User: The target is a PadR family transcriptional regulator from Micrococcales.

Target sequence: MVLGFLPLALRGIGSLRVHIDKDLVAASATPLVLGILADGDLHGYAILKRVGELSQGRMQWTDGMLYPLLHRLERNGWVCAEWGVSDAGRKRKHYALTASGREALVQRQAQWDVVADALRQVWNTLQAPGTAGAWA

Starting binder: DEEEFEEFFDPEELFDINEEIYDYVFKMKEKSGDESEFEFRDDELYEYILLFFFERGGEDSPFNIEEAIFFFYRMRDELREFRELFQ

Model: Every structure and binding effect described here is a computational prediction, not a measurement.

User: Binder Phe15, in helix 2, rests against target Gly44, Tyr45, Leu48, Asp63 and Tyr67. Would an F15W candidate outcompete the starting design, our reference?

Model: Plausibly not; they are predicted to be evenly matched. Trp15 keeps those contacts, reaches target Leu66 and hydrogen-bonds through its backbone to Tyr67. The site seems to accept a larger ring without rewarding it.

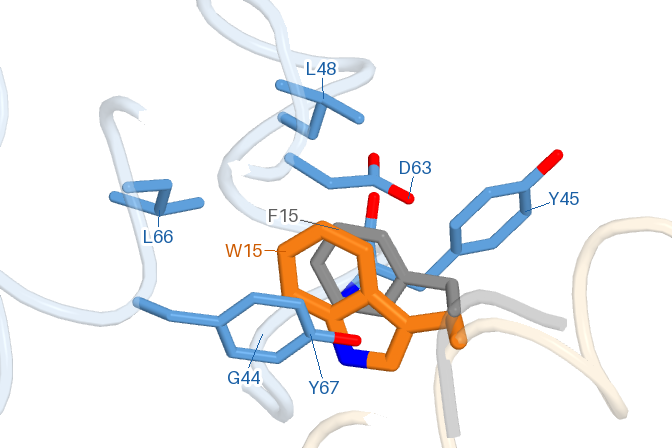
F15W, with the old side chain gray, the new one orange, and target residues including Tyr45, Leu66 and Tyr67 blue. Each close-up shows one of several predicted models, with close polar atoms joined by dashes; some don't hold up in repeat predictions, and the text doesn't count them.

User: Binder Phe82, in helix 4, touches target Met65, Pro68, Leu69 and Arg72. What does F82P do to binding?

Model: It weakens predicted binding. Pro82 reaches only target Gly64 and Pro68. Proline probably covers this largely hydrophobic patch poorly and may strain the helix.

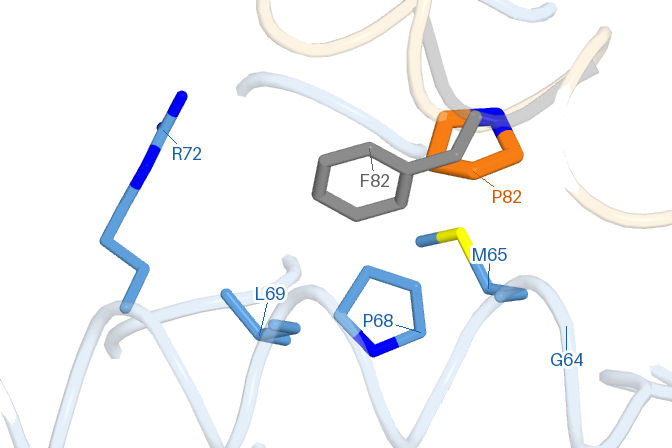
F82P beside target Met65, Pro68, Leu69 and Arg72.

User: Binder Phe26, in helix 2, contacts target Pro68 and His71. How would binding shift with F26H?

Model: It is not expected to shift. His26 retains only the His71 contact, suggesting that touching Pro68 from here is dispensable.

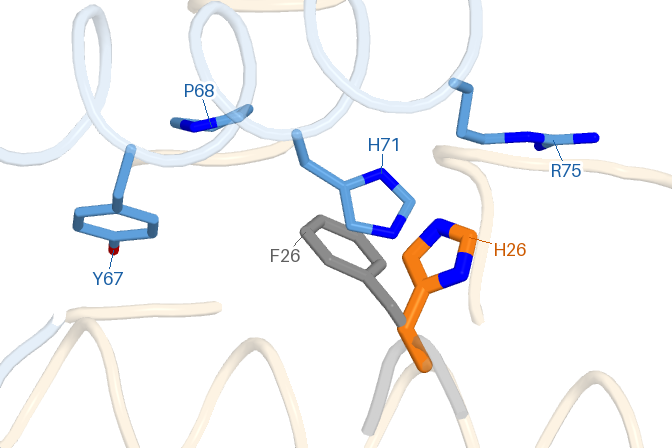
F26H near target Pro68 and His71.

User: Binder Leu85, in helix 4, lies against target Lys22 and Met65. Summarise the consequence of L85K.

Model: Predicted binding is unaltered. Lys85 still meets Lys22 but leaves Met65, a contact that apparently contributes little.

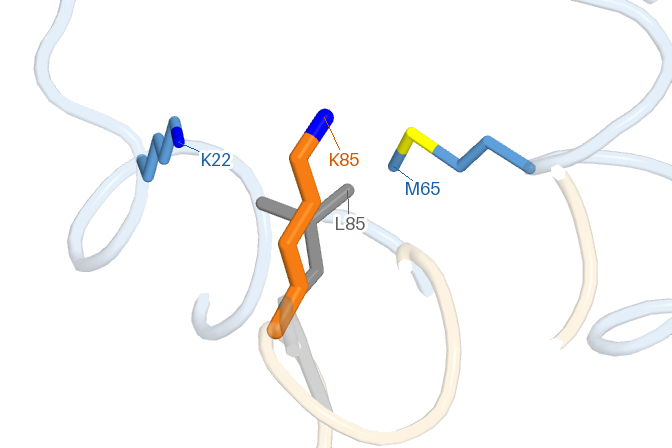
L85K with target Lys22 and Met65.

User: Binder Glu30, in helix 2, only grazes target His71 and Arg75. Does E30K give the target a stronger partner?

Model: No, an equivalent one in the predictions. Lys30 makes no lasting target contact, which may explain why reversing the charge is tolerated.

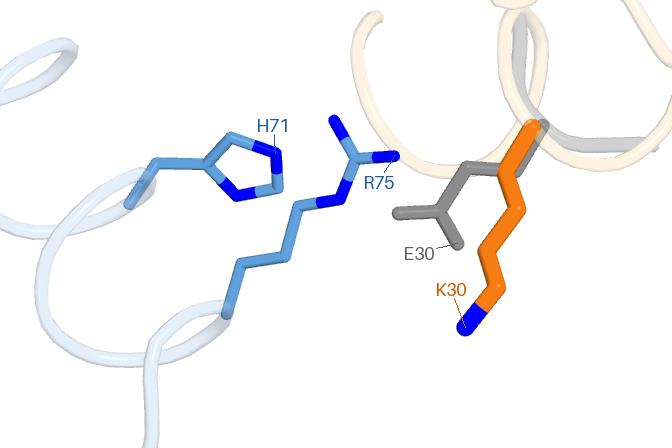
E30K with target His71 and Arg75.

User: Back at binder Phe26, against target Pro68 and His71, would F26E outcompete the reference?

Model: Yes, it is predicted to, and this candidate becomes the reference. Glu26 touches only target His71, as histidine does, so its contacts don't explain the gain. Its negative charge may suit the surface around target Arg72 and Arg75, although it forms no salt bridge.

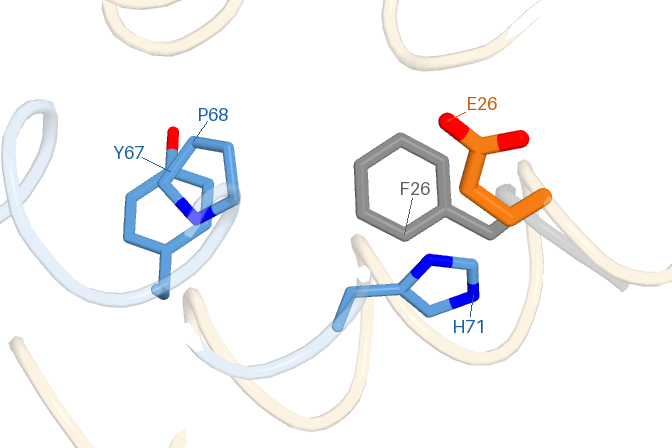
F26E near target Tyr67, Pro68 and His71.

User: Binder Asp16, in helix 2, forms salt bridges with target Arg90 and Arg92. What does D16E do?

Model: It weakens modelled binding. Glu16 touches both arginines but bridges only to Arg90, and binder Glu12 loses its packing against Arg92. The extra methylene probably misplaces the charge.

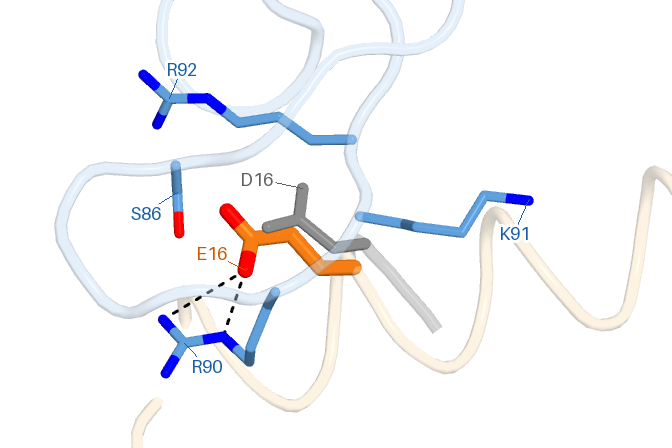
D16E beside target Arg90 and Arg92.

User: Binder Glu78, in helix 4, touches target Gly64, hydrogen-bonds to Tyr67 and sits near the similarly charged Asp63. How would binding shift with E78F?

Model: It is expected to weaken. Phe78 lies against all three but cannot make the hydrogen bond. Losing that polar link may outweigh any relief from charge repulsion.

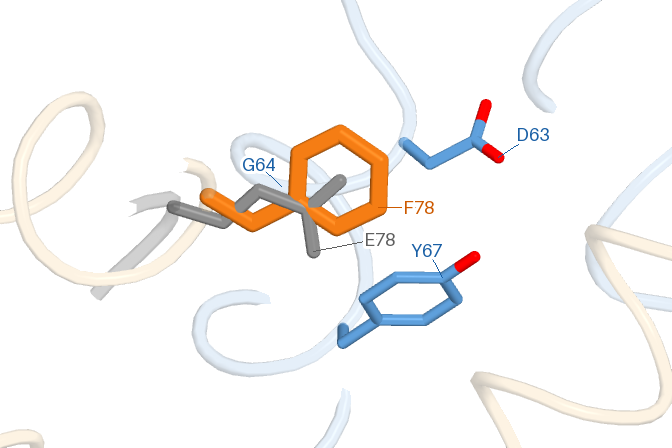
E78F with target Asp63, Gly64 and Tyr67.

User: Binder Glu37, in a loop, contacts target Arg72 and forms a salt bridge with Arg75. Summarise the effect of E37Q.

Model: Reduced binding is predicted. Gln37 still touches Arg75 but loses the bridge and the Arg72 contact. Since glutamine is similar in size, charge is probably what matters.

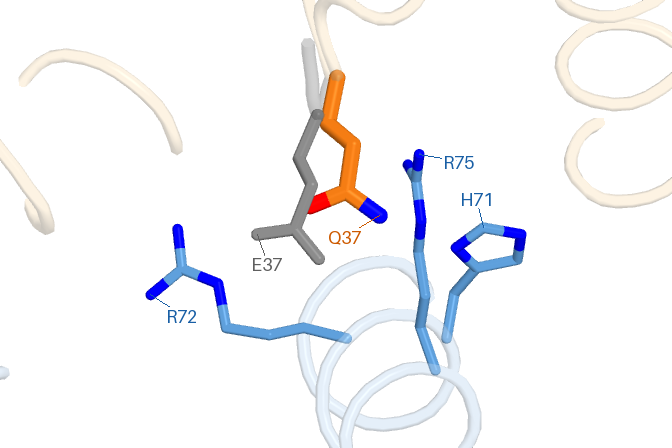
E37Q near target Arg72 and Arg75.

User: Binder Phe15 now meets target Gly44, Tyr45, Leu48, Asp63, Leu66 and Tyr67. Does F15H make a stronger partner?

Model: No, a comparable one by prediction, so the reference stands. His15 keeps Tyr45, Leu48 and Asp63, adding a hydrogen bond to Asp63 that may offset the reduced packing.

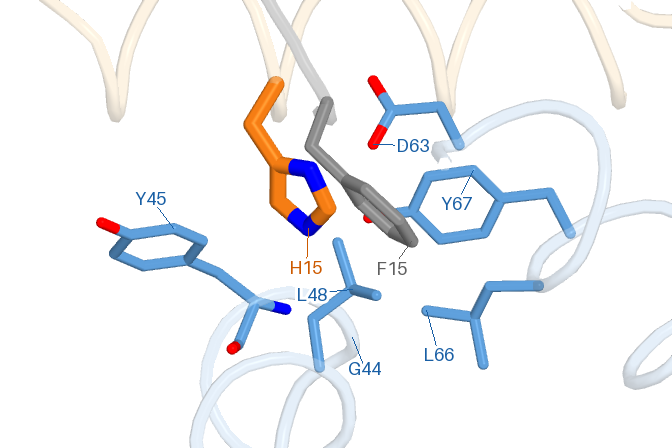
F15H among target Tyr45, Leu48 and Asp63.

User: Consider E30V, S36W, E37L and L79D together. In the binder, Glu30 has no stable contact, loop residue Ser36 brushes target Arg75, Glu37 pairs with that arginine, and Leu79 in helix 4 touches target Pro68. Would this candidate outcompete the reference?

Model: No, it is predicted to lose by a wide margin. Val30 and Trp36 hold no steady contact, while Leu37 and Asp79 only skim target Arg75 and Pro68, respectively. Losing both a salt bridge and hydrophobic packing plausibly hurts, but no single change can be blamed.

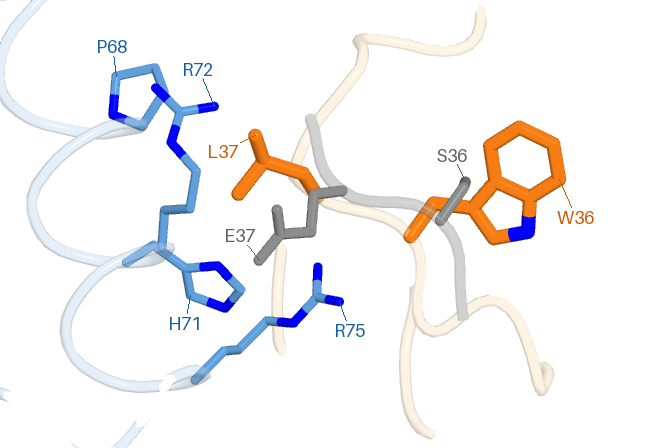
E37L and S36W with target His71, Arg72 and Arg75.

User: Binder Glu13 in helix 2 touches target Arg90. In helix 4, Met75 and Glu78 meet target Tyr67, and Leu85 meets target Lys22 and Met65. What do E13V, M75V, E78K and L85R do together?

Model: They greatly weaken predicted binding, and the binder shifts on the target. Val13 still touches Arg90, but Val75, Lys78 and Arg85 all disengage. A loosened helix 4 is a likely cause, though the changes' effects cannot be separated.

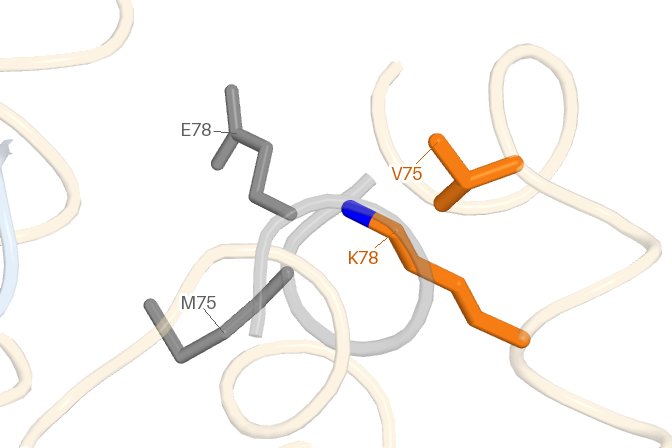
E78K and M75V, with the old binder overlaid on the new pose.

User: Binder Asp23, in helix 2, touches target Trp83, bridges to Lys93 and lies near the acidic Glu74. How would binding shift with D23S?

Model: It is predicted to hold steady. Ser23 keeps the Trp83 contact and hydrogen-bonds to Lys93. That bond, with less repulsion from Glu74, may compensate for the salt bridge.

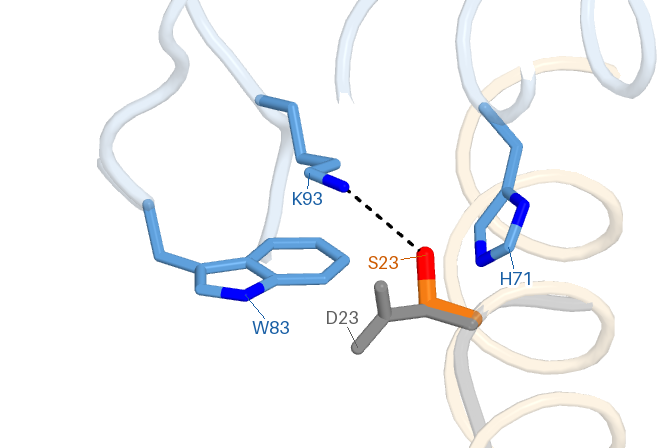
D23S beside target Trp83 and Lys93.

User: Binder Phe82 covers target Met65, Pro68 and Leu69 in the reference. Summarise the consequence of F82R.

Model: Computed binding is sharply reduced. Arg82 touches Pro68 and Leu69 and hydrogen-bonds to the Met65 backbone, but sits close to target Arg72. A positive charge probably fits poorly on a hydrophobic patch bordered by another arginine.

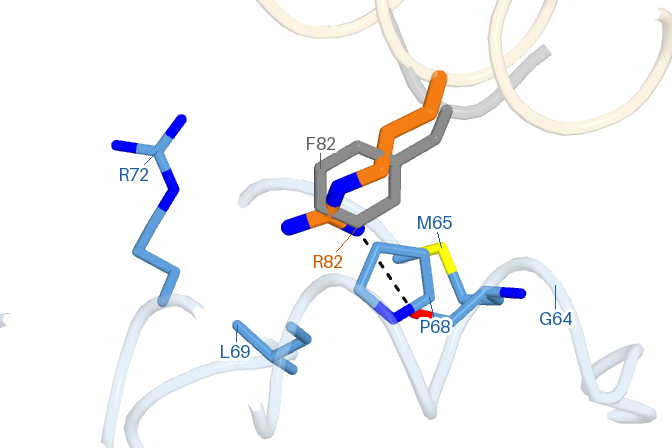
F82R with target Met65, Pro68, Leu69 and Arg72.

User: In binder helix 2, Pro11 touches target Tyr45, Phe15 occupies the site around target Leu48, and Asn18 meets target Tyr67. Binder Phe82 covers target Met65, Pro68 and Leu69. Do P11E, F15H, N18M and F82W together make a stronger partner?

Model: Yes, a stronger one is predicted, and it becomes the reference. Glu11 keeps target Tyr45, His15 hydrogen-bonds to target Asp63, and Met18 lies against that aspartate. Trp82 spans target Pro68, Leu69 and Arg72, where its broad ring may suit the flat arginine group. F15H alone is neutral, so the gain presumably involves the other changes, but none is isolated.

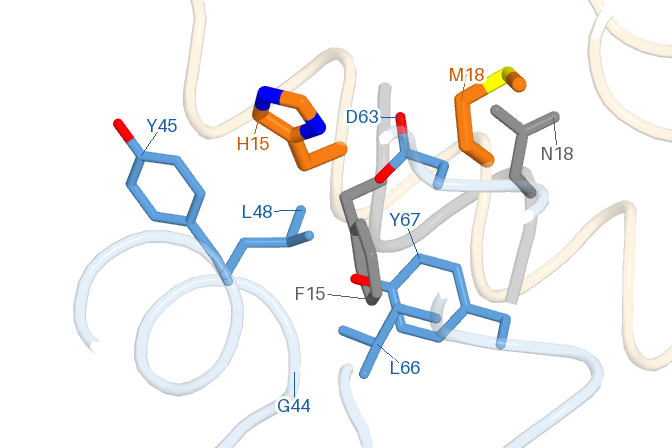
F15H and N18M near target Tyr45, Asp63 and Tyr67.

User: Binder Glu12, Asp23 and Glu37 now bridge to target Arg92, Lys93 and Arg72, respectively, and binder loop residue Phe38 touches target Pro68 and His71. Would a candidate with E12D, D23S, E37A and F38L outcompete the reference?

Model: No, it is predicted to fall far behind. All three salt bridges disappear, and Leu38 keeps only Pro68. The shorter side chains probably give up too much together, although D23S alone is tolerated in the earlier reference.

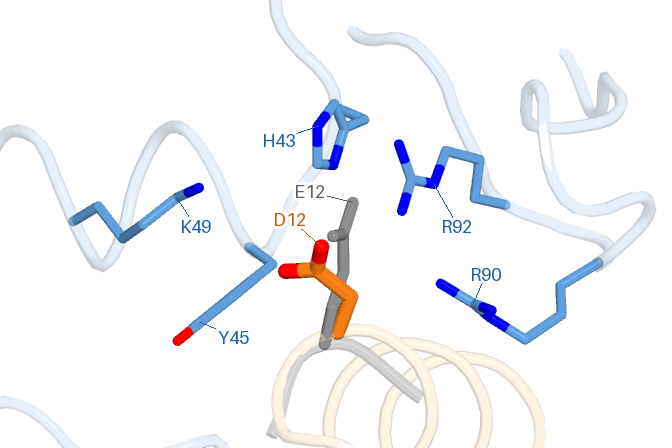
E12D with target Tyr45, Arg90 and Arg92.

User: Which design is best overall, and what does this target want?

Model: The best predicted binder carries P11E, F15H, N18M, F26E and F82W: DEEEFEEFFDEEELHDIMEEIYDYVEKMKEKSGDESEFEFRDDELYEYILLFFFERGGEDSPFNIEEAIFFFYRMRDELREWRELFQ

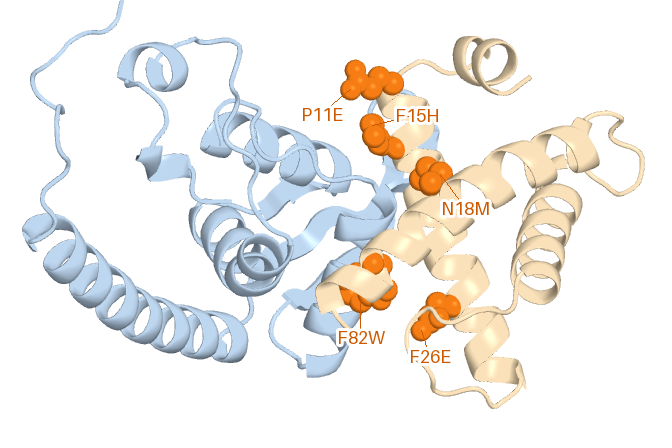
The final complex, with the target pale blue, the binder pale orange and side chains differing from the start as orange spheres.

The predictions favor acidic residues facing the target's basic ones: binder Glu12 and Asp16 at target Arg92, Asp16 also at Arg90, and binder Glu37 at target Arg72 or Arg75. They also prefer glutamate at binder position 26, beside target His71.

For packing, they favor an aromatic residue at binder position 82, over target Pro68 and Leu69, while position 15 accepts phenylalanine, tryptophan or histidine. Binder Glu78 supplies a hydrogen bond, in the final design to the backbone of target Gly64. Binder Glu19, Tyr22 and Phe86 also line the interface, though no candidate varies them.

The predictions argue against proline or arginine at binder position 82, lengthening Asp16, neutralising Glu37, putting phenylalanine at 78, or removing several salt bridges or helix 4 contacts at once.